# Designing a minibinder against a tetratricopeptide repeat protein from Vibrionales

Target sequence: MDLQQCWTHYLKAEQLLEQGHWPEAHYLYELVLSHLPSHLQDALMDNETKPCQFSCLVTGLRDAAVSQSEILNKMGQHQRAFDLLNQTYAQLQFVSIESFDLVQATQHVIQNQCEDLLRHMGAFCSAQRSAQWMLEFEHVQKAHHYFSTLKQYNSAMESSHTIN

Starting binder sequence: NRKDEEVEEARDRVIYLLKLAIKLAQAYVRGKDEGDDDSSSYLYYRIKKFIKLIGKIVEKVGNPEVSSAYKELVRIILSLLSKAQ

Backbone model:
Amino acid sequence: MDLQQCWTHYLKAEQLLEQGHWPEAHYLYELVLSHLPSHLQDALMDNETKPCQFSCLVTGLRDAAVSQSEILNKMGQHQRAFDLLNQTYAQLQFVSIESFDLVQATQHVIQNQCEDLLRHMGAFCSAQRSAQWMLEFEHVQKAHHYFSTLKQYNSAMESSHTIN
Amino acid sequence: NRKDEEVEEARDRVIYLLKLAIKLAQAYVRGKDEGDDDSSSYLYYRIKKFIKLIGKIVEKVGNPEVSSAYKELVRIILSLLSKAQ
């Protein structure tokens, strides 16, 4: 599936979801989520990709993941819904630490989408009314904290520090 | 106990960052099952690079509990990566 077909399916899935046709939307979002990450990779490696193009791919991936997660939740597939959000979060954060100029230029967009995914995961876990799911959210919050501070931590480890 | 807190923080950092890498490894396995080799190859490289980065941190900390947590989680990640080959 090429990128134009991904966007066509994405737009149709969005329309179907708004119309309440969520089983049909689910099928199209599954196709989008299967192929959009590889297009994000291709764009990252392409020297001619512009920041606005990359930002659209990042945002589109987050939008598709959130919408599909909501559908999976309605289907009672709560673990799959959470895993989709968490895996999408992981994909974006691992992109965010790459040293490409394109990543630096779009870092605010990448982090905004990661924080939005974190908010969706938090709302999901809270809605389950379960201590087990609140522990899952705590794990994600810790991952976010440690990933967000990774560069600062690595710099501190390379410097001599006096413990006071 | 500042040293105990520094060790616990380092251990937690390794644990939760590598748990996030496990989620990326699961995405890699799913991509390989769907025949998307180009995206999957880049995820494999990205995961291996990240394991190396965390490994350098673990070496600088030099604590057996942190090293043990690292080794356990890396074993899980590498197992996932090898199953998709």
């Amino acid at each position: 599936m090429d990128l134009q077909q991904c966007w066509t399916h994405y737009l149709k899935a969005e329309q179907l979801l708004e119309q309440g046709h969520w089983p049909e939307a689910h099928y199209l979002y599954e196709l989008v989520l299967s192929h959009l990450p590889s297009h994000l990779q291709d764009a990252l490696m392409d020297n001619e990709t512009k920041p606005c193009q990359f930002s659209c791919l990042v945002t589109g991936l987050r939008d598709a993941a959130v919408s599909q997660s909501e559908i999976l939740n309605k289907m009672g597939q709560h673990q799959r819904a959470f895993d989709l959000l968490n895996q999408t979060y992981a994909q974006l954060q691992f992109v965010s630490i790459e040293s490409f100029d394109l990543v630096q230029a779009t870092q605010h967009v990448i982090q905004n989408q990661c924080e939005d995914l974190l908010r969706h995961m938090g709302a999901f876990c809270s809605a389950q009314r379960s201590a087990q799911w609140m522990l899952e959210f705590e794990h994600v919050q810790k991952a976010h904290h440690y990933f967000s501070t990774l560069k600062q931590y690595n710099s501190a480890m390379e410097s001599s520090h006096t413990i006071n | 106990n500042r040293k105990d807190e520094e060790v616990e923080e380092a251990r937690d950092r390794v644990i939760y960052l590598l748990k996030l890498a496990i989620k990326l490894a699961q995405a890699y396995v799913r991509g390989k099952d769907e025949g998307d080799d180009d995206s999957s190859s880049y995820l494999y490289y990205r995961i291996k690079k990240f394991i190396k980065l965390i490994g350098k941190i673990v070496e600088k900390v030099g604590n057996p509990e942190v090293s043990s947590a690292y080794k356990e989680l890396v074993r899980i990640i590498l197992s996932l990566l090898s199953k998709a080959q």

Every structure and every change in binding described here is a computed prediction, with nothing measured.

## Step 1

What happens when the binder takes the mutations Arg13 to Tyr, Leu24 to Phe, Gln26 to Tyr and Leu53 to Thr? Arg13 hydrogen-bonds to the target's Tyr146 backbone and Thr149, and Leu24 lies against its Ala90, Gln91 and Phe94. Gln26 and Leu53 make only faint contact.

The set is predicted to weaken binding greatly, and no reliable complex emerges. The new rings may crowd the interface. The starting design remains the parent, the best design so far.

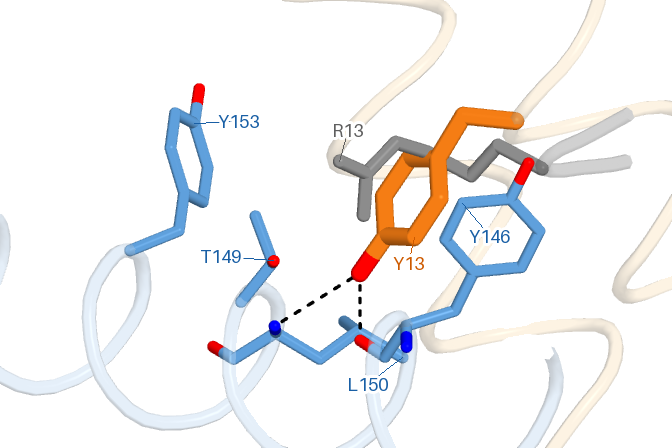
Arg13 to Tyr near target Tyr146, Thr149 and Tyr153, with the old side chain gray, the new one orange and target residues blue. These views use one predicted model apiece and draw its polar contacts as dashes; a bond that most other predictions lack is treated as absent in the text.

## Step 2

How does the parent respond to Lys3 to Glu, Tyr16 to Phe, Arg30 to Glu and Leu53 to Lys? Tyr16 rests on target His139, Lys142 and Tyr146. Arg30 grazes target Gln87, Leu53 grazes Leu150, and Lys3 has no lasting contact.

Predicted affinity falls sharply, with no dependable placement, so the parent stays. A charge at position 53, beside a nonpolar target residue, is one possible cause.

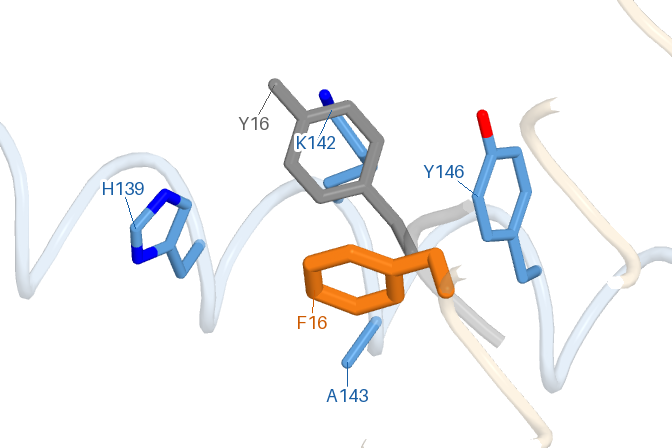
Tyr16 to Phe beside target His139, Lys142 and Tyr146.

## Step 3

What follows from Glu6 to Leu, Leu24 to Val, Glu34 to Arg and Arg46 to Lys? Glu6 touches target Ile163, Leu24 meets the patch around Ala90, and Glu34 hydrogen-bonds to Ser34. Arg46 engages target Gln41, Phe94 and Glu98.

This variant is far less likely to bind, by the model, and is dropped. Without a trustworthy structure, no single mutation can be blamed.

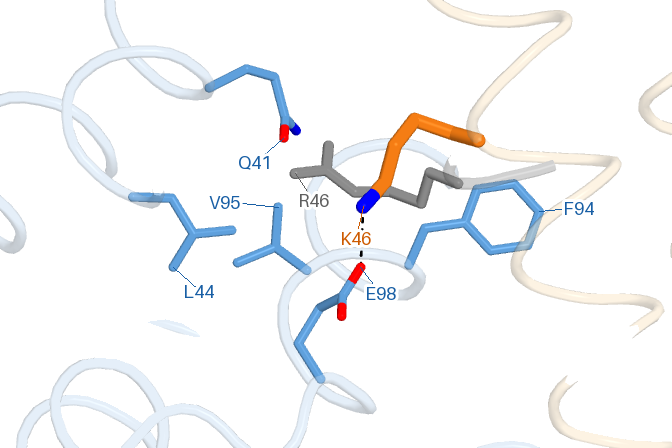
Arg46 to Lys near target Gln41, Phe94 and Glu98.

## Step 4

What do Arg2 to Asn and Leu20 to Val do? Arg2 has no regular partner, while Leu20 sits among target Tyr89, Ala90, Phe94 and Phe147.

The pair is expected to reduce affinity severely, and the parent is kept. The binder finds no convincing position, perhaps because valine is too short to fill this largely aromatic pocket.

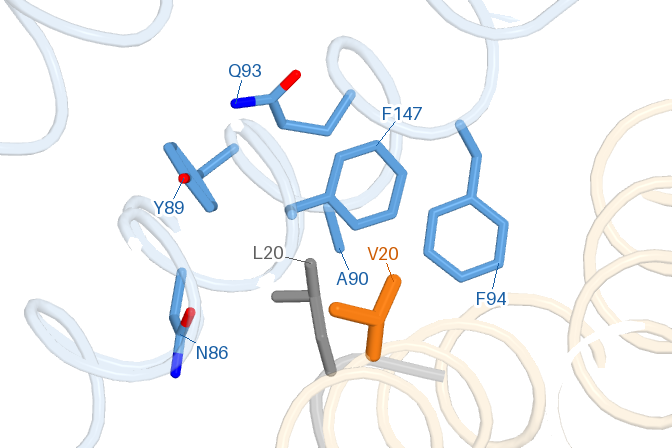
Leu20 to Val, overlaid on the parent's pose, among target Tyr89, Ala90, Phe94 and Phe147.

## Step 5

How do Ala10 to Ser, Arg30 to Lys, Phe50 to Tyr and Ile57 to Gln fare? Phe50 nestles against target Phe94, Ile97 and Phe147, and Ile57 against Tyr153. Ala10 and Arg30 only brush the target.

Together they are predicted to be very damaging, leave the docking uncertain and are discarded. Polar groups at 50 and 57 may be costly to bury on this hydrophobic surface.

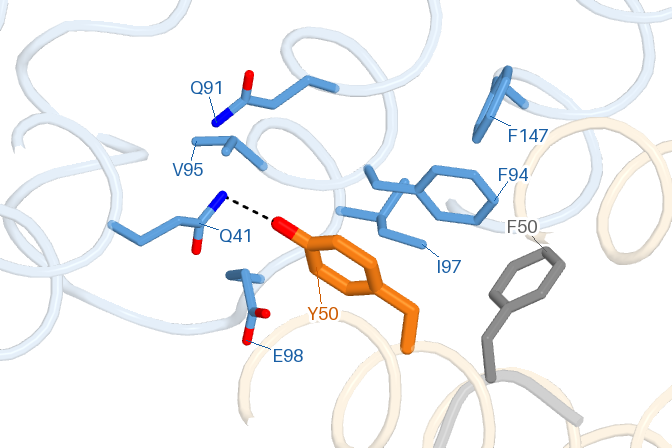
Phe50 to Tyr next to target Phe94, Ile97 and Phe147.

## Step 6

What is the effect of Glu9 to Tyr with Leu43 to Thr? Glu9 just reaches target Tyr146, and Leu43 has no persistent target contact.

Predicted affinity drops steeply and no credible complex forms, so the parent stands. The old contacts do not explain so large a loss.

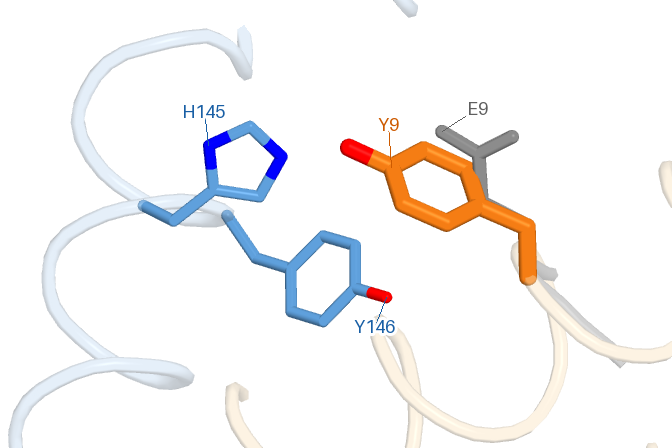
Glu9 to Tyr, overlaid on the parent's pose, near target His145 and Tyr146.

## Step 7

What comes of Lys23 to Leu, Tyr42 to Trp, Leu53 to Glu and Val61 to Lys? Lys23 forms a salt bridge with target Asp83, and Tyr42 leans on Gln41. Leu53 skims target Leu150, and Val61 skims Tyr153 and Met157.

The model makes binding much less likely and cannot place the variant reliably, so it is set aside. Losing a salt bridge and adding charges near nonpolar residues could both contribute.

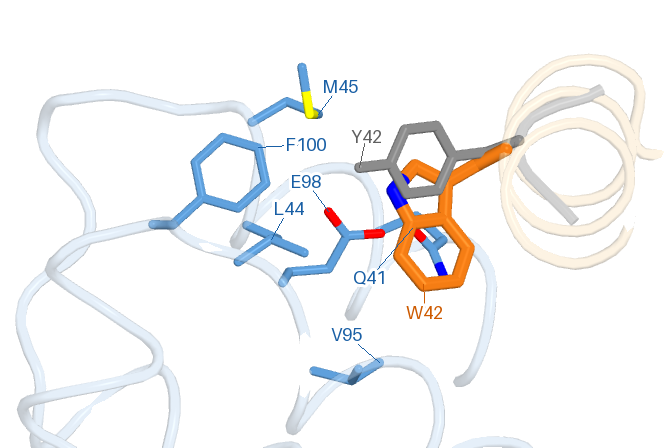
Tyr42 to Trp, overlaid on the parent's pose, near target Gln41, Leu44 and Met45.

## Step 8

What happens with Leu20 to Phe and Tyr42 to Val? Leu20 occupies the pocket of target Tyr89, Ala90, Phe94 and Phe147, while Tyr42 contacts Gln41.

The pair is predicted to strengthen binding and becomes the new parent. Phe20 keeps target Tyr89, Ala90 and Phe147, leaves Phe94 and reaches Asn86 and Ala143. Val42 settles on target Pro37 and Ser38. The binder shifts, so Arg30 forms a salt bridge with target Asp83 and Tyr16 loses target His139. The ring plausibly fills the pocket better, though the smaller Val42 may share the credit.

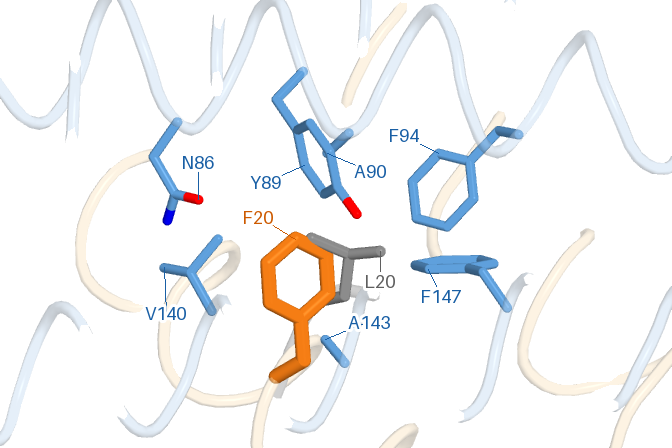
Leu20 to Phe among target Asn86, Tyr89, Ala90, Ala143 and Phe147.

## Step 9

How does this parent take Leu17 to Gly and Phe50 to Leu? Leu17 lies on target Tyr146 and Phe147, and Phe50 on Phe94, Ile97 and Phe147.

A large fall in affinity is predicted, with no well-defined complex, and neither is kept. Both remove hydrophobic bulk around target Phe147, and glycine may also loosen the first helix.

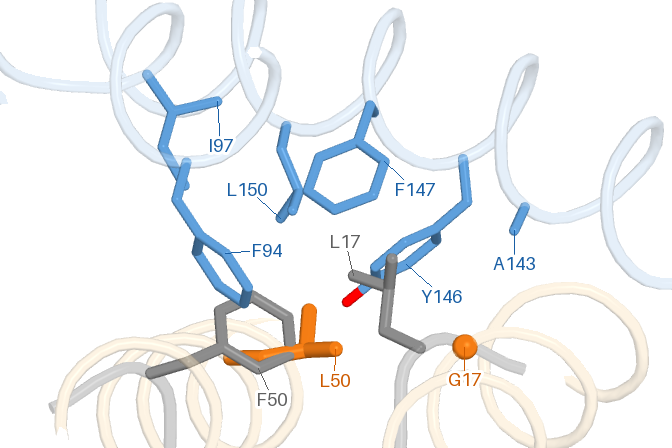
Phe50 to Leu and Leu17 to Gly around target Phe94, Ile97, Tyr146 and Phe147.

## Step 10

What results from Glu9 to Lys, Phe20 to His, Arg30 to Leu and Asp38 to Asn? Phe20 fills its pocket, and Arg30 touches target Gln79 and pairs with Asp83. Glu9 and Asp38 are marginal contacts.

Binding is predicted to weaken drastically, the placement is unreliable, and the parent holds. Histidine may be too polar for the pocket, and leucine cannot form the salt bridge.

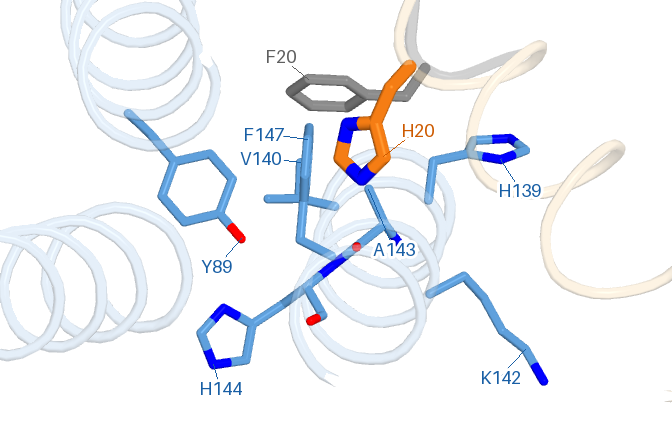
Phe20 to His, overlaid on the parent's pose, near target Tyr89, Ala143 and Phe147.

## Step 11

What about Glu9 to Lys with Tyr45 to Ser? Glu9 lightly touches target Tyr146 and Thr149, and Tyr45 brushes Gln41.

These mutations are expected to reduce affinity, less severely than the previous set, and are not adopted. Neither new side chain holds a target contact. Such faint lost contacts offer only a weak explanation.

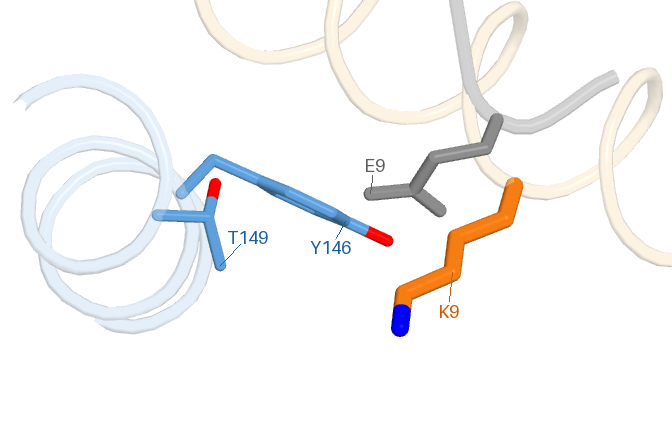
Glu9 to Lys beside target Tyr146 and Thr149.

## Step 12

Where do Phe20 to Lys, Val42 to Leu, Arg46 to His and Phe50 to Lys lead? Both phenylalanines touch target Phe147. Val42 rests on target Pro37 and Ser38, and Arg46 on Phe94, with a hydrogen bond to Gln41.

The variant is predicted to bind far more weakly, lacks a reliable pose and is rejected. Burying charged lysines in place of the rings is the likeliest problem.

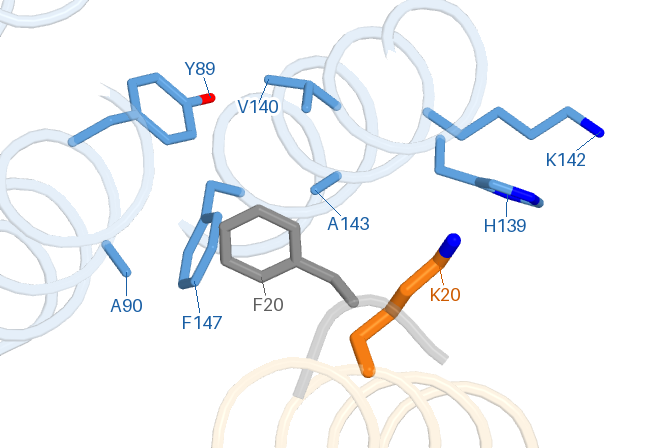
Phe20 to Lys among target Tyr89, Ala90, Ala143 and Phe147.

## Step 13

What do Leu24 to Met and Phe50 to Leu bring? Leu24 now contacts target Asn86, Gln87, Ala90 and Phe94, while Phe50 spans Phe94, Ile97 and Phe147.

Predicted affinity falls a long way, and the parent is unchanged. Met24 loses target Phe94, while Leu50 retains only that residue. Ala27 and Arg30 also give up some packing. Leucine may be too small at 50, consistent with step 9, although it is never tested alone.

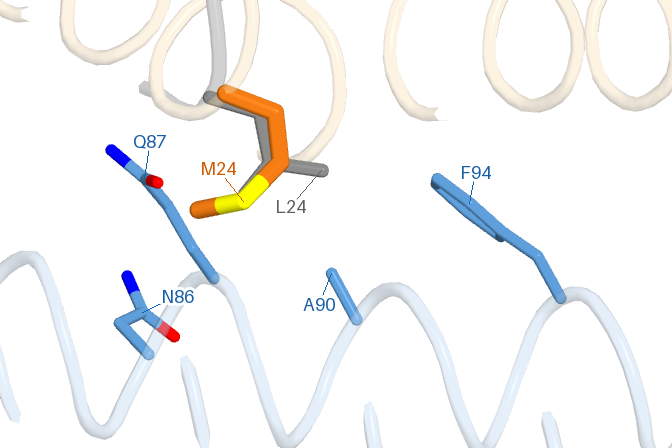
Leu24 to Met near target Asn86, Gln87, Ala90 and Phe94.

## Step 14

How do Leu24 to Ile, Ala27 to Ser, Ser39 to Asn and Arg46 to Leu work out? Leu24 covers the patch around target Ala90, and Ala27 touches Asp83 and Gln87. Ser39, in a loop, meets target Ser34, and Arg46 contacts Gln41 and Phe94.

The set is expected to enhance affinity and becomes the parent. Ser27 and Asn39 both hydrogen-bond to target Gln87. Leu46 lies against target Gln41, Gln91 and Phe94, while Ile24 keeps just Asn86 and Ala90. Polar partners for Gln87 and nonpolar cover for Phe94 may both help, but their effects cannot be separated.

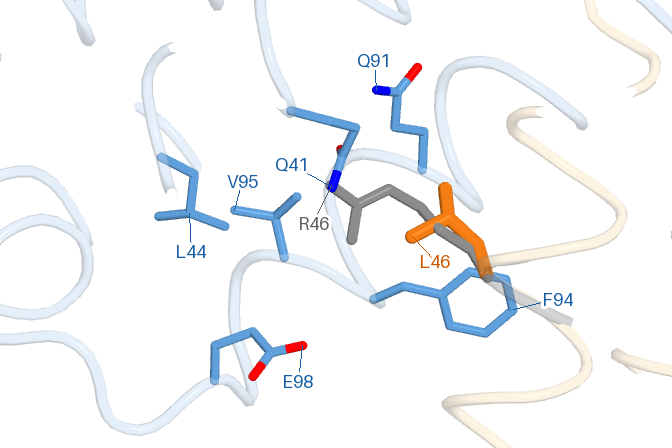
Arg46 to Leu beside target Gln41, Gln91 and Phe94.

## Step 15

What changes with Arg13 to Leu, Arg30 to Lys, Asp38 to Ser and Leu53 to Val? Arg13 lies along target Tyr146, Leu150 and Tyr153 and hydrogen-bonds to Thr149. Arg30 pairs with target Asp83, Asp38 touches Ser34, and Leu53 touches Ile97.

The set is predicted to be tolerated, with about the same affinity, so the parent is retained. Leu13 keeps target Tyr146 and Leu150 but loses the hydrogen bond, and Lys30 loses the salt bridge. Ser38 meets target Leu33, Val53 adds Leu150, and the binder's Asp36 pairs with target Arg80. Gains and losses may roughly cancel.

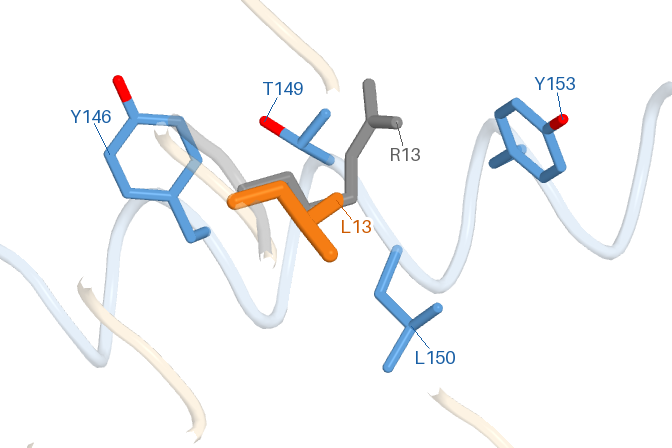
Arg13 to Leu near target Tyr146, Thr149, Leu150 and Tyr153.

## What this target wants

The best design comes from step 14 and carries Phe20, Ile24, Ser27, Asn39, Val42 and Leu46. It is predicted to bind far better than the start, with a confidently modelled interface.

Final binder sequence: NRKDEEVEEARDRVIYLLKFAIKIAQSYVRGKDEGDDDNSSVLYYLIKKFIKLIGKIVEKVGNPEVSSAYKELVRIILSLLSKAQ

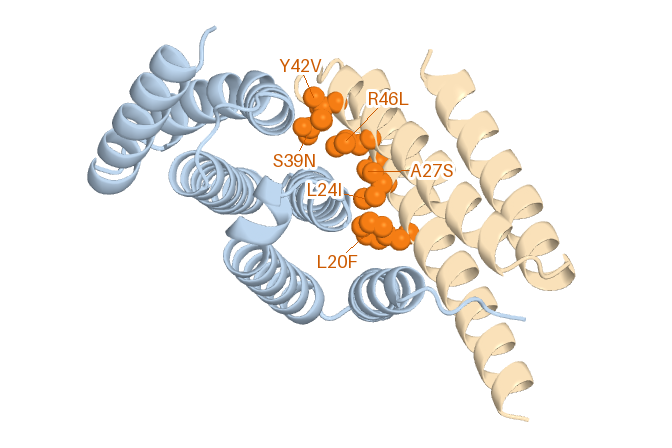
The final complex, with the target pale blue, the binder pale orange and side chains that differ from the start as orange spheres.

The predictions favor a hydrophobic center, with binder Phe20 in the pocket of target Tyr89, Ala90, Ala143 and Phe147, and binder Phe50 across target Phe94, Ile97 and Phe147. Aliphatic side chains at binder positions 17, 24, 42, 46, 53 and 57 extend this surface. Binder Tyr16 and Arg13 cover target Tyr146, though leucine at 13 appears acceptable.

Around the rim, the favored design offers polar partners. Binder Ser27 and Asn39 hydrogen-bond to target Gln87, while binder Lys23, Arg30, Glu34 and Lys49 pair with target Glu136, Asp83, Arg80 and Glu98, respectively.

The predictions argue against small, polar or charged replacements at binder positions 20 and 50, glycine at 17, and polar or charged side chains at 53. Each was tried alongside other mutations, so these warnings are inferences from the overall pattern.